# Reading a minibinder's interface with a DUF1508 protein

An arginine projects from one strand of our target, a DUF1508 domain-containing protein from Neisseriaceae, offering both a positive charge and a long stalk for nonpolar groups to lean on. A 69-residue minibinder starts out with two helices laid over the strands and loops around it. Every structure and binding outcome here is a computed prediction, and none comes from an assay.

The target: MSGKFEISASSNGKFLFNLKARNGQVILTSQLFDSLHHAVEAAQALQQDNKLADRIHRKVSTAGEPYFSIHGDGDKVIARSQMYSSNTAMEKGIDSVLEHAPQALLVDTTAE

The starting binder: NKKKRRLLRRLRRTRDKQQKVPVFLAQLLIEIENDGDDDEEKKKVEALHSFHQRRPQATNARIDSVEAQ

A model of the two together, with the target as the first chain:
């Protein structure tokens, strides 16, 4: 059973994707996109990027909680993770992104 | 402050539409990081995101509490 890039419509009429692990846990939440097509292209770009690990930036919240984000063109944040309880947990989350993204199914939920 | 009140109105609308608050908060943090504007706003939204991620049922009470301050 693979993970998923779930494409959703937002309340503002924009679109986003979530990368979910096989267990349904959301590993990444994307920025908002102006169209379904842009959200799909962005998810596919992550899926097809054989250097995705180089786009992962490790960060620490103001409360000291580790998390990571994915950066795109212009060093812009295009997706981010949940907050983790430790650096070790965050690193497992990064490994999970690298494991799930290449084979994740794209699921369009915008019609539901 | 004006930014705090705007954040709370957006969070209440998200809750009232029964949408996923953790997803909304993650997207808001992306906007804040890309804008580079306000470390204090970032701190508040991060606290809400961390709290809701761990305790979804308590998130509504915390949003109301922040508004009352």
């Amino acid at each position: 059973m693979s993970g998923k890039f779930e494409i959703s419509a937002s309340s503002n009429g924009k679109f986003l994707f979530n990368l979910k692990a096989r267990n349904g846990q959301v590993i990444l939440t994307s920025q908002l996109f102006d169209s379904l097509h842009h959200a799909v292209e962005a998810a596919q770009a992550l899926q097809q990027d054989n250097k995705l690990a180089d786009r992962i930036h490790r960060k620490v919240s103001t409360a000291g909680e580790p998390y990571f984000s994915i950066h795109g063109d212009g060093d812009k944040v295009i997706a981010r993770s949940q907050m983790y309880s430790s650096n070790t947990a965050m690193e497992k989350g990064i490994d999970s992104v690298l494991e799930h993204a290449p084979q994740a199914l794209l699921v369009d939920t915008t019609a539901e | 402050n004006k930014k705090k009140r705007r954040l709370l109105r957006r969070l209440r609308r998200t809750r009232d539409k029964q949408q996923k608050v953790p997803v909304f908060l993650a997207q808001l943090l992306i906007e804040i990081e890309n804008d580079g504007d306000d470390d204090e706003e970032k701190k508040k939204v991060e606290a809400l995101h961390s709290f809701h991620q761990r305790r979804p049922q308590a998130t509504n009470a915390r949003i109301d509490s922040v508004e009352a301050q």

That arginine is target R80. The binder's first helix meets it through A26, L29 and I30, while the second reaches the target's stretch from S61 to E65 and its loop at Q82 and M83. Edits always refer to the binder. Each design is compared with the parent sequence, the best so far, and its edits carry forward only if it does better.

## V23→T/E31→I

Is any binding penalty predicted from V23→T/E31→I? None, and no bonus either. In the first helix, threonine keeps valine's contact with target L16 and adds target T29, plausibly because the two side chains share a branched shape. Binder E31 only grazes target L32, and isoleucine finds no lasting partner. The pose moves, but the parent sequence stays.

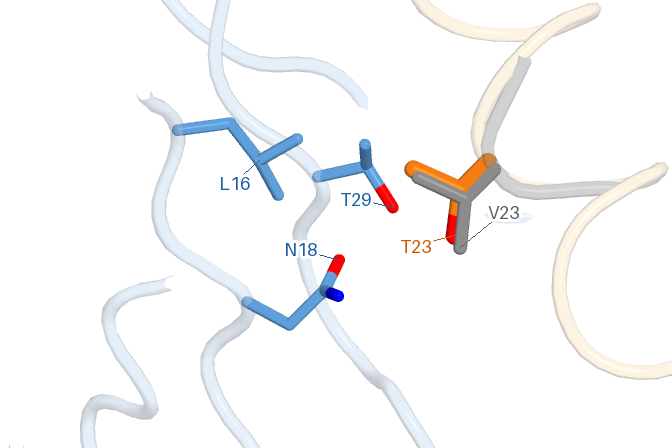
V23→T beside target L16, N18 and T29, with the old side chain gray, the new one orange and target residues blue. Only one of the repeated predictions is pictured each time, with dashes for its possible hydrogen bonds; some don't hold up in repeat predictions, and the text doesn't count them.

## L29→D/N34→Q/E46→R

Does L29→D/N34→Q/E46→R leave predicted affinity intact? No, it drops sharply, and the binder cannot be placed reliably. In the parent sequence, L29 leans on target R80 and N34 hydrogen-bonds to the backbone of target V77. E46, in the second helix, bonds to target T62 and its backbone while touching S61 and M83. Any of these three could be the costly loss.

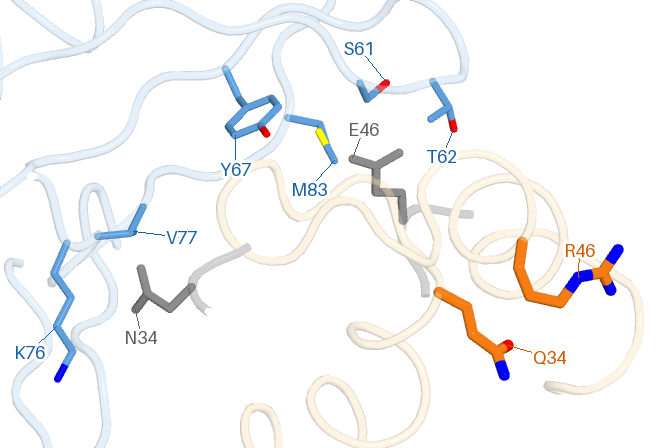
E46→R and N34→Q, laid onto the parent sequence's pose, near target S61, T62, K76 and V77.

## E46→N/S50→H/R54→N

After E46→N/S50→H/R54→N, how well does this binder bind? Probably less well, and its predicted position is uncertain. All three edits fall on the second helix, where S50 hydrogen-bonds to target E65 and R54 forms a salt bridge with it. Asparagine is uncharged and shorter than either residue it replaces, so it may fall short of both target T62 and E65.

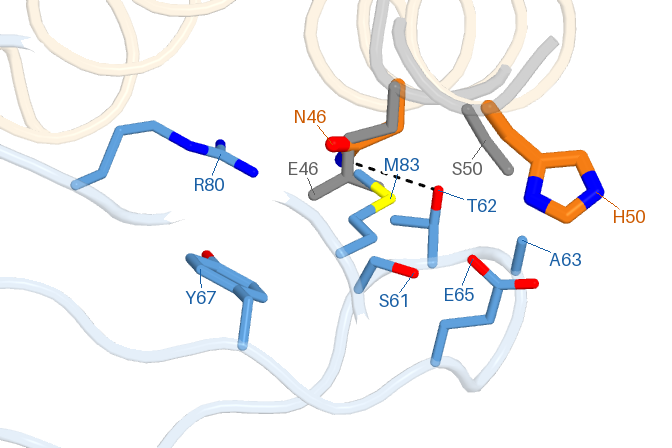
E46→N and S50→H near target S61, T62, E65 and Y67.

## I30→V/E31→Q/E46→Y

Does I30→V/E31→Q/E46→Y help or harm predicted binding? It harms it greatly, leaving no dependable binding geometry. Binder I30 nestles among target S30, Q31, V77, A79 and R80, and valine has one carbon fewer to fill that space. Position 31 contributes little contact, but E46 is replaced too, so we cannot single out the valine.

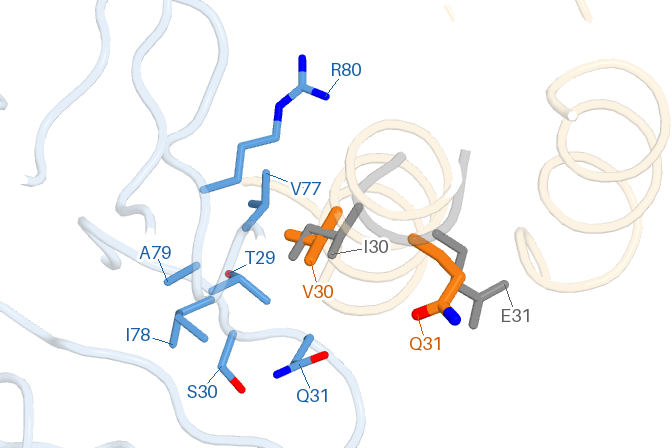
I30→V and E31→Q near target S30, Q31, V77, A79 and R80.

## Q19→Y/R54→G

Can Q19→Y/R54→G be regarded as beneficial for engaging the target? No, it is predicted to be inconsequential. Binder Q19 only brushes target S11, and tyrosine makes no persistent contact. Glycine gives up the salt bridge to target E65, and binder Q53 loses its hydrogen bond to target Q82. Both links seem dispensable here, perhaps because water competes well for exposed polar groups.

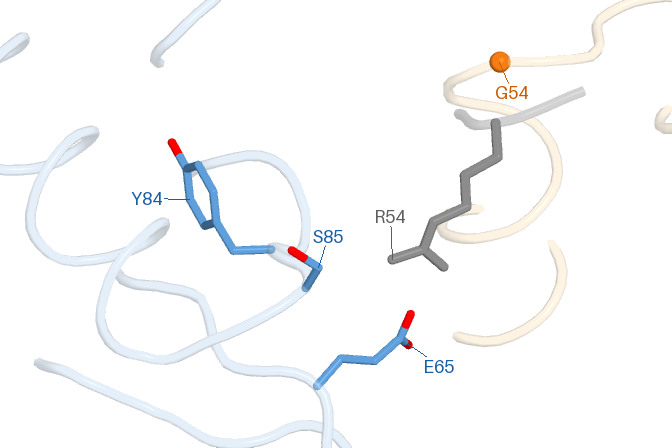
R54→G near target E65, Y84 and S85.

## K17→V/E46→K

Does K17→V/E46→K carry a predicted binding penalty? Yes, a heavy one, with no trustworthy placement. Binder K17 has only a glancing contact with target S11, which makes position 46 the likelier cause. Glutamate accepts hydrogen bonds, whereas lysine's charged tip can only donate them and is a poor substitute beside target T62.

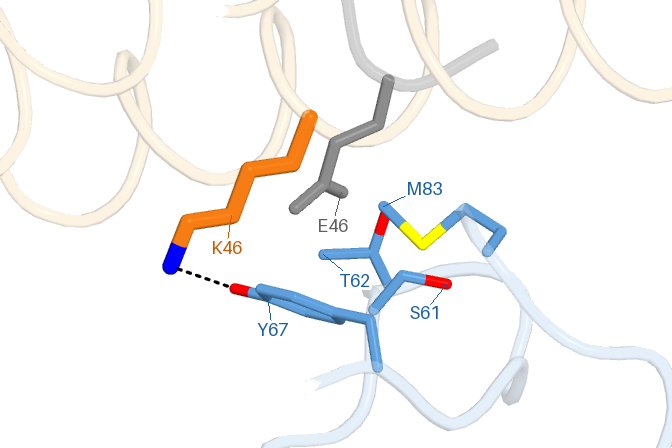
E46→K near target S61, T62, Y67 and M83.

## K20→M/K42→Y/E46→P

Is predicted affinity preserved with K20→M/K42→Y/E46→P? No, it falls steeply, and the arrangement of the complex is unresolved. Methionine removes a charge that sits close to the target's own K20, which ought to ease repulsion, and binder K42 hardly reaches target Y67. Proline, however, cannot make glutamate's bonds to target T62 and may also distort the second helix.

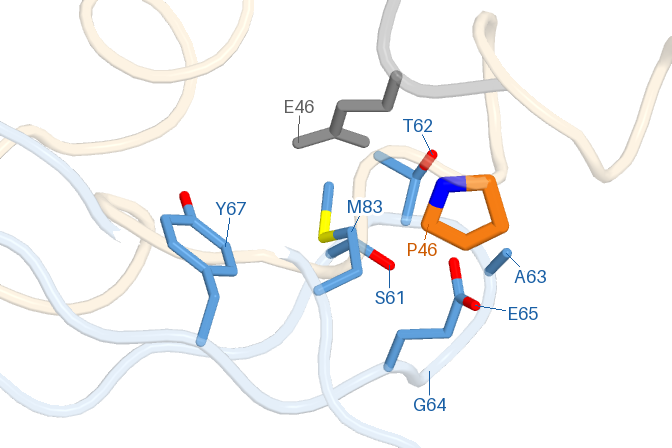
E46→P, laid onto the parent sequence's pose, near target S61, T62, E65 and Y67.

## Q19→M/E46→K

How well should the binder bind after Q19→M/E46→K? Probably far less well, with no settled position on the target. Position 19 is peripheral in the parent sequence and has already tolerated tyrosine. Lysine at 46 now accompanies a large decline with different partner edits, strengthening the inference that the bonds to target T62 matter.

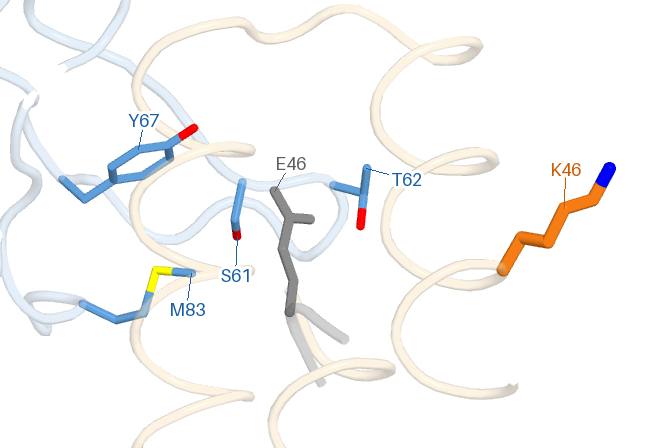
E46→K, laid onto the parent sequence's pose, near target S61, T62, Y67 and M83.

## I30→L/E46→Y

Put plainly, is I30→L/E46→Y expected to help or harm binding? It harms it badly, and no reliable complex emerges. Leucine matches isoleucine's size but branches differently, which could alter the fit against target V77 and A79. Tyrosine puts a bulky ring where a carboxylate meets target T62. That second edit prevents a separate verdict on leucine.

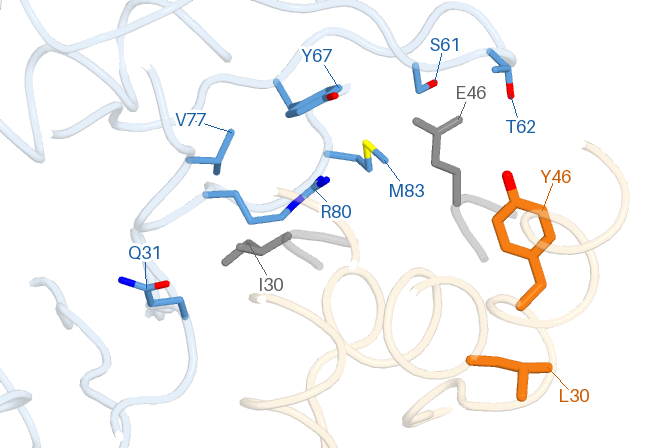
I30→L and E46→Y, laid onto the parent sequence's pose, near target T62, Y67, V77 and R80.

## Q27→W/S50→N

Would Q27→W/S50→N benefit engagement of the target? No, it is predicted to be detrimental, and the docking is uncertain. Binder Q27 rests against target L32, and S50 offers a small hydroxyl to target E65. Both replacements are larger, so crowding in either helix is a possible explanation.

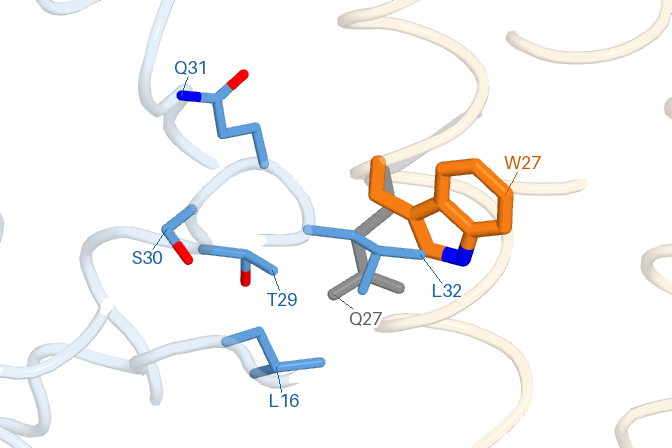
Q27→W near target L16, T29, S30, Q31 and L32.

## N34→K/S50→Y

Any predicted binding penalty from N34→K/S50→Y? Yes, a clear one, again without a secure placement. Lysine would bring positive charge beside target K76 and remove the amide that suits the backbone of target V77. Tyrosine keeps a hydroxyl at 50, but carries it much farther out than the serine that bonds to target E65. Either could be responsible.

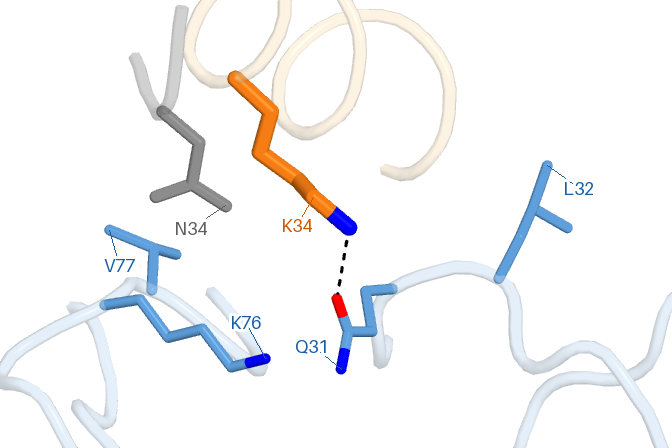
N34→K near target Q31, L32, K76 and V77.

## P22→V/Q27→N

Does P22→V/Q27→N leave predicted affinity intact? It actually increases it greatly, and this design becomes the parent sequence. The shorter N27 still touches target L32 and adds a hydrogen bond to the backbone of target S30. Neither residue at 22 holds a contact, though removing proline may steady the first helix, so the credit cannot be divided.

Elsewhere, binder R15 bonds to the backbone of target N23, Q19 meets target V26, and H49 meets target M83. The two K20 residues no longer sit close together, while binder A26 leaves target R80 and Q53 loses its bond to target Q82.

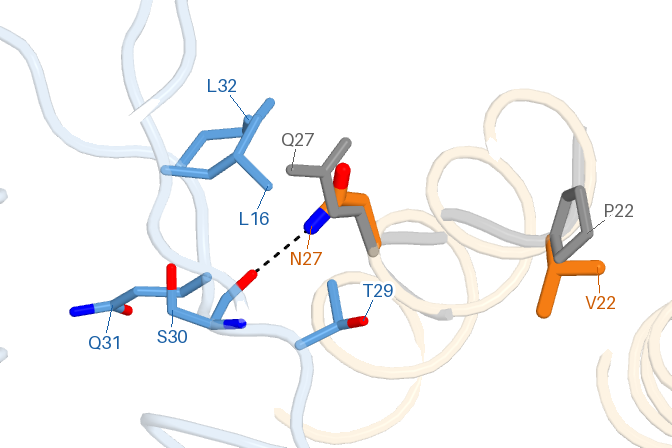
Q27→N and P22→V, with target L16, T29, S30, Q31 and L32.

## V23→I/Q53→D/N60→F

After V23→I/Q53→D/N60→F, how well does this binder bind? Probably far less well. I23 presses on target N18, which valine only skims. D53 keeps the bond to the backbone of target M83, but its packing moves to Q82. F60 finds no stable contact where asparagine brushes the target's N23–Q25 loop. Binder R15 loses its bond to that loop, and Q57 switches from target Q82 to Q25. These contacts do not clearly explain so large a decline.

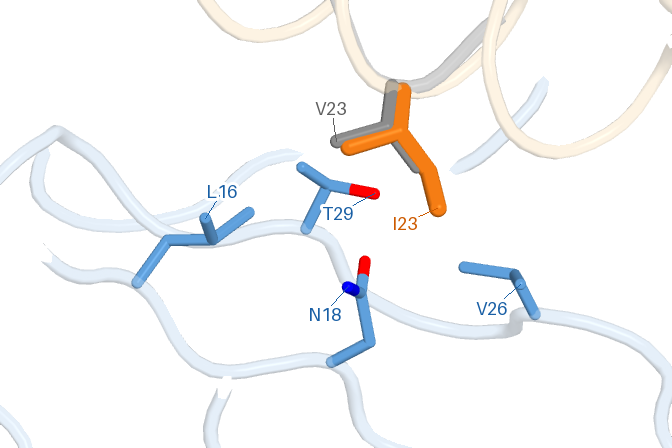
V23→I near target L16, N18, V26 and T29.

## Q53→D/P56→A/N60→F

Does Q53→D/P56→A/N60→F help or harm predicted binding? It helps, and all three edits enter the parent sequence. F60 now lies across target N23, G24 and Q25, where glycine leaves room for a flat ring. D53 retains both the packing and the backbone bond at target M83. Position 56 makes no lasting contact before or after.

Binder E46 trades its contact with target M83 for a salt bridge to R80. Binder R54 pairs with target E65 and Q57 bonds to the backbone of target M83, although R15 releases target N23. The previous design also has D53 and F60, so their setting matters: alanine may let the second helix seat the ring, keeping V23 may avoid crowding, or both.

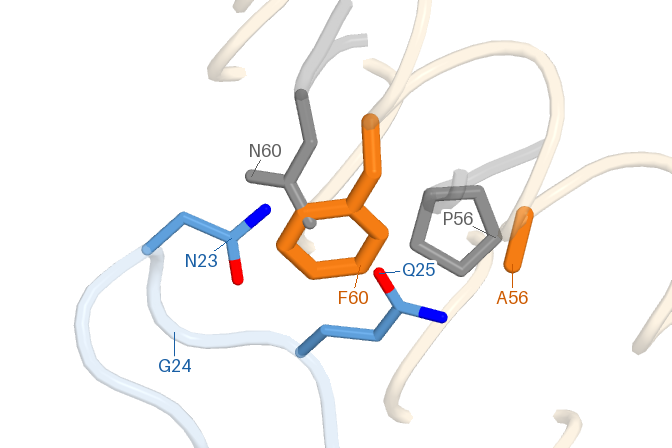
N60→F and P56→A, with target N23, G24 and Q25.

## E46→K/F60→R

Can E46→K/F60→R be considered beneficial for engagement? No, it is predicted to be strongly detrimental. Lysine loses the bonds to target T62 and the salt bridge to R80, merely skirting both and bringing a like charge toward the arginine. Binder R60 touches only target Q25, giving up the ring's broader cover of that loop.

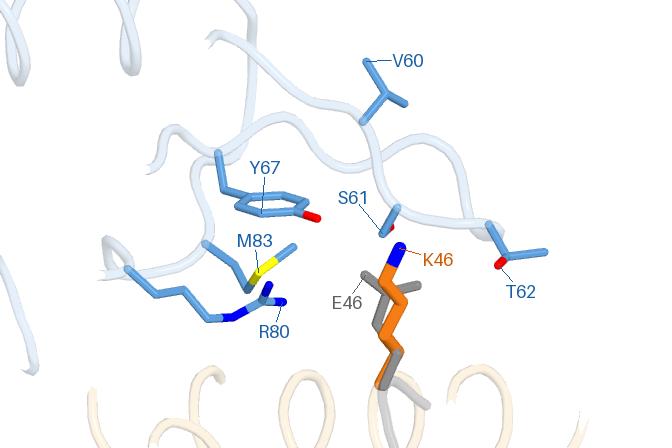
E46→K near target V60, S61, T62, Y67 and R80.

## Q19→I/N34→D

Is a binding penalty expected from Q19→I/N34→D? Yes, a clear one. I19 still touches target V26 but cannot make the bond that glutamine now forms to the backbone of target G24. D34 stays beside target K76 yet loses V77 and its backbone bond, perhaps because aspartate lacks an amide donor. Binder D53's added contact with target Q82 does not make up the difference.

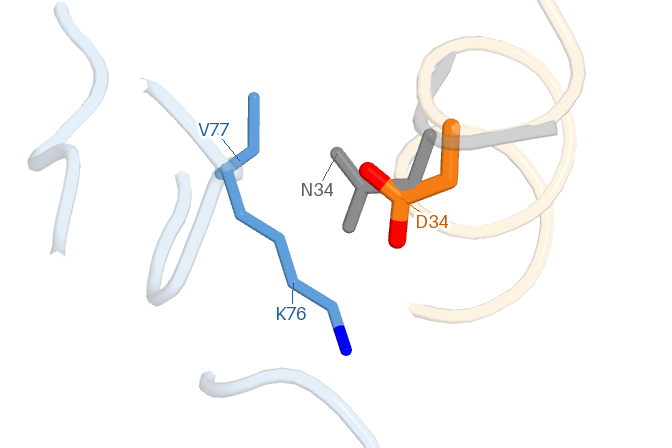
N34→D beside target K76 and V77.

## I30→F/H49→Y/F60→Q

Does predicted affinity survive I30→F/H49→Y/F60→Q? No, it drops a long way, despite several new contacts. F30 additionally reaches target T29 and I78, and Y49 adds target R80 and a bond to the backbone of target S81. Q60 exchanges broad loop packing for a backbone bond at target N23, still touching Q25.

Binder V23 and A26 gain contacts too, but N27 loses its bond to target S30, and E33 and N34 stop resting on target V77. The ring at 30 may be wedging its neighbours away.

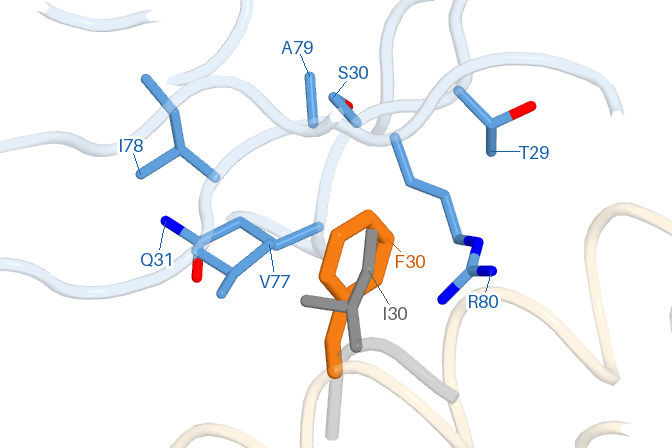
I30→F among target T29, S30, Q31, V77, I78, A79 and R80.

## L29→M/E46→R/Q57→L

With L29→M/E46→R/Q57→L, how well should this binder bind? Probably far less well. M29 preserves the contact with target R80, but R46 loses that salt bridge and scarcely reaches target T62. L57 swaps the backbone bond at target M83 for contact with Q25, and binder D64 loses its bond to target N23. Binder E33 picks up target R80 and Y67, apparently too little to offset these losses.

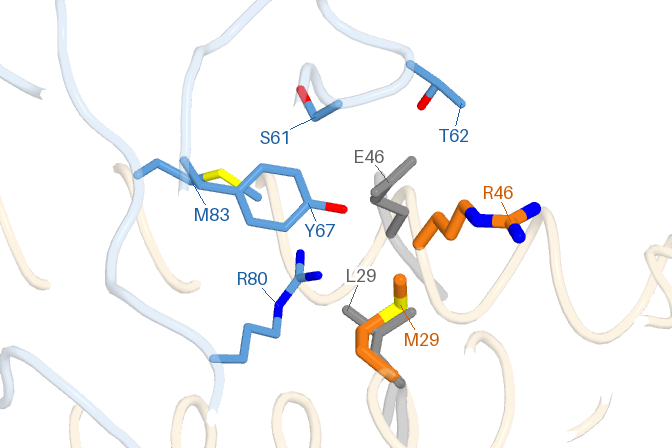
E46→R and L29→M near target S61, T62, Y67, R80 and M83.

## Q19→I/A26→L

Is Q19→I/A26→L predicted to help or harm binding? It harms it. L26 keeps alanine's contact with target T29 and extends to R80. I19, however, loses the backbone bond to target G24 and only grazes V26, while binder D64 lets go of target N23. Both designs with I19 decline, suggesting that the G24 bond is useful, though leucine's bulk may contribute here.

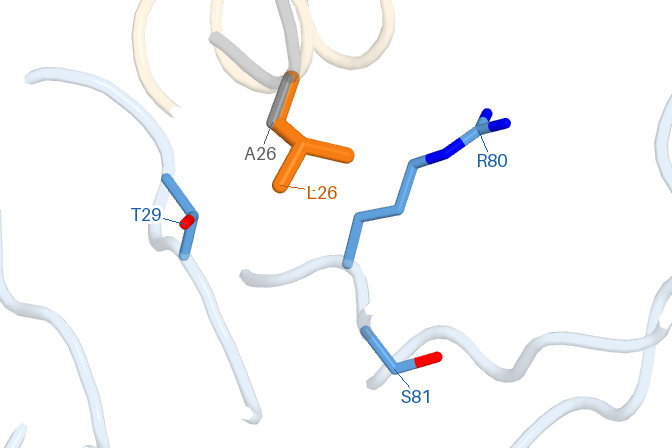
A26→L near target T29, R80 and S81.

## What does this target want?

The best design carries P22→V/Q27→N/Q53→D/P56→A/N60→F. It is predicted to bind far better than the starting binder, with a confidently modelled interface.

Its sequence: NKKKRRLLRRLRRTRDKQQKVVVFLANLLIEIENDGDDDEEKKKVEALHSFHDRRAQATFARIDSVEAQ

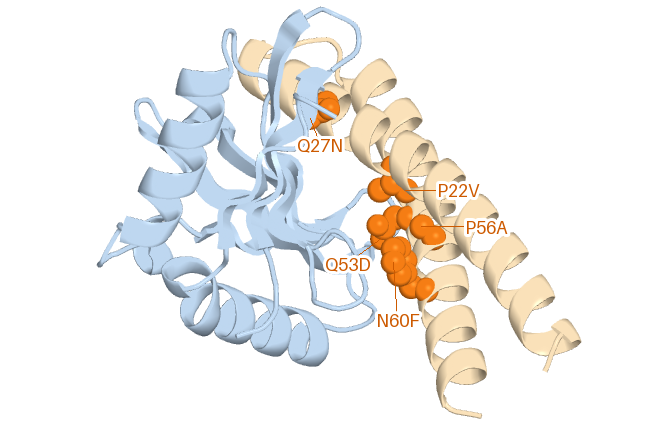
The whole final complex, with the target pale blue, the binder pale orange and side chains that differ from the start as orange spheres.

On the first helix, the predictions favor a moderately sized nonpolar core, with I30 among target V77, A79 and R80, L29 along that arginine, and a small A26 at target T29. Around it they favor amides that bond to the target's backbone: Q19 to G24, N27 to S30 and N34 to V77. Binder E33 supplies an acid for target K59.

On the second helix, they most consistently favor glutamate at 46, serving target T62 and R80. Every design replacing it fares worse, although each has other edits too. They also favor a small hydroxyl at 50 for target E65, polar D53 and Q57 for the backbone of target M83, and a well-seated aromatic ring at 60 over the target's N23–Q25 loop. Binder R54's salt bridge appears optional, at least in the starting design.

The predictions argue against positive charge at 46, extra bulk at 27, 30 or 50, and trading backbone hydrogen bonds for nonpolar contact. Both gains also remove a helical proline, at 22 or 56, so they favor attention to helix shape even where a residue makes no lasting contact with the target.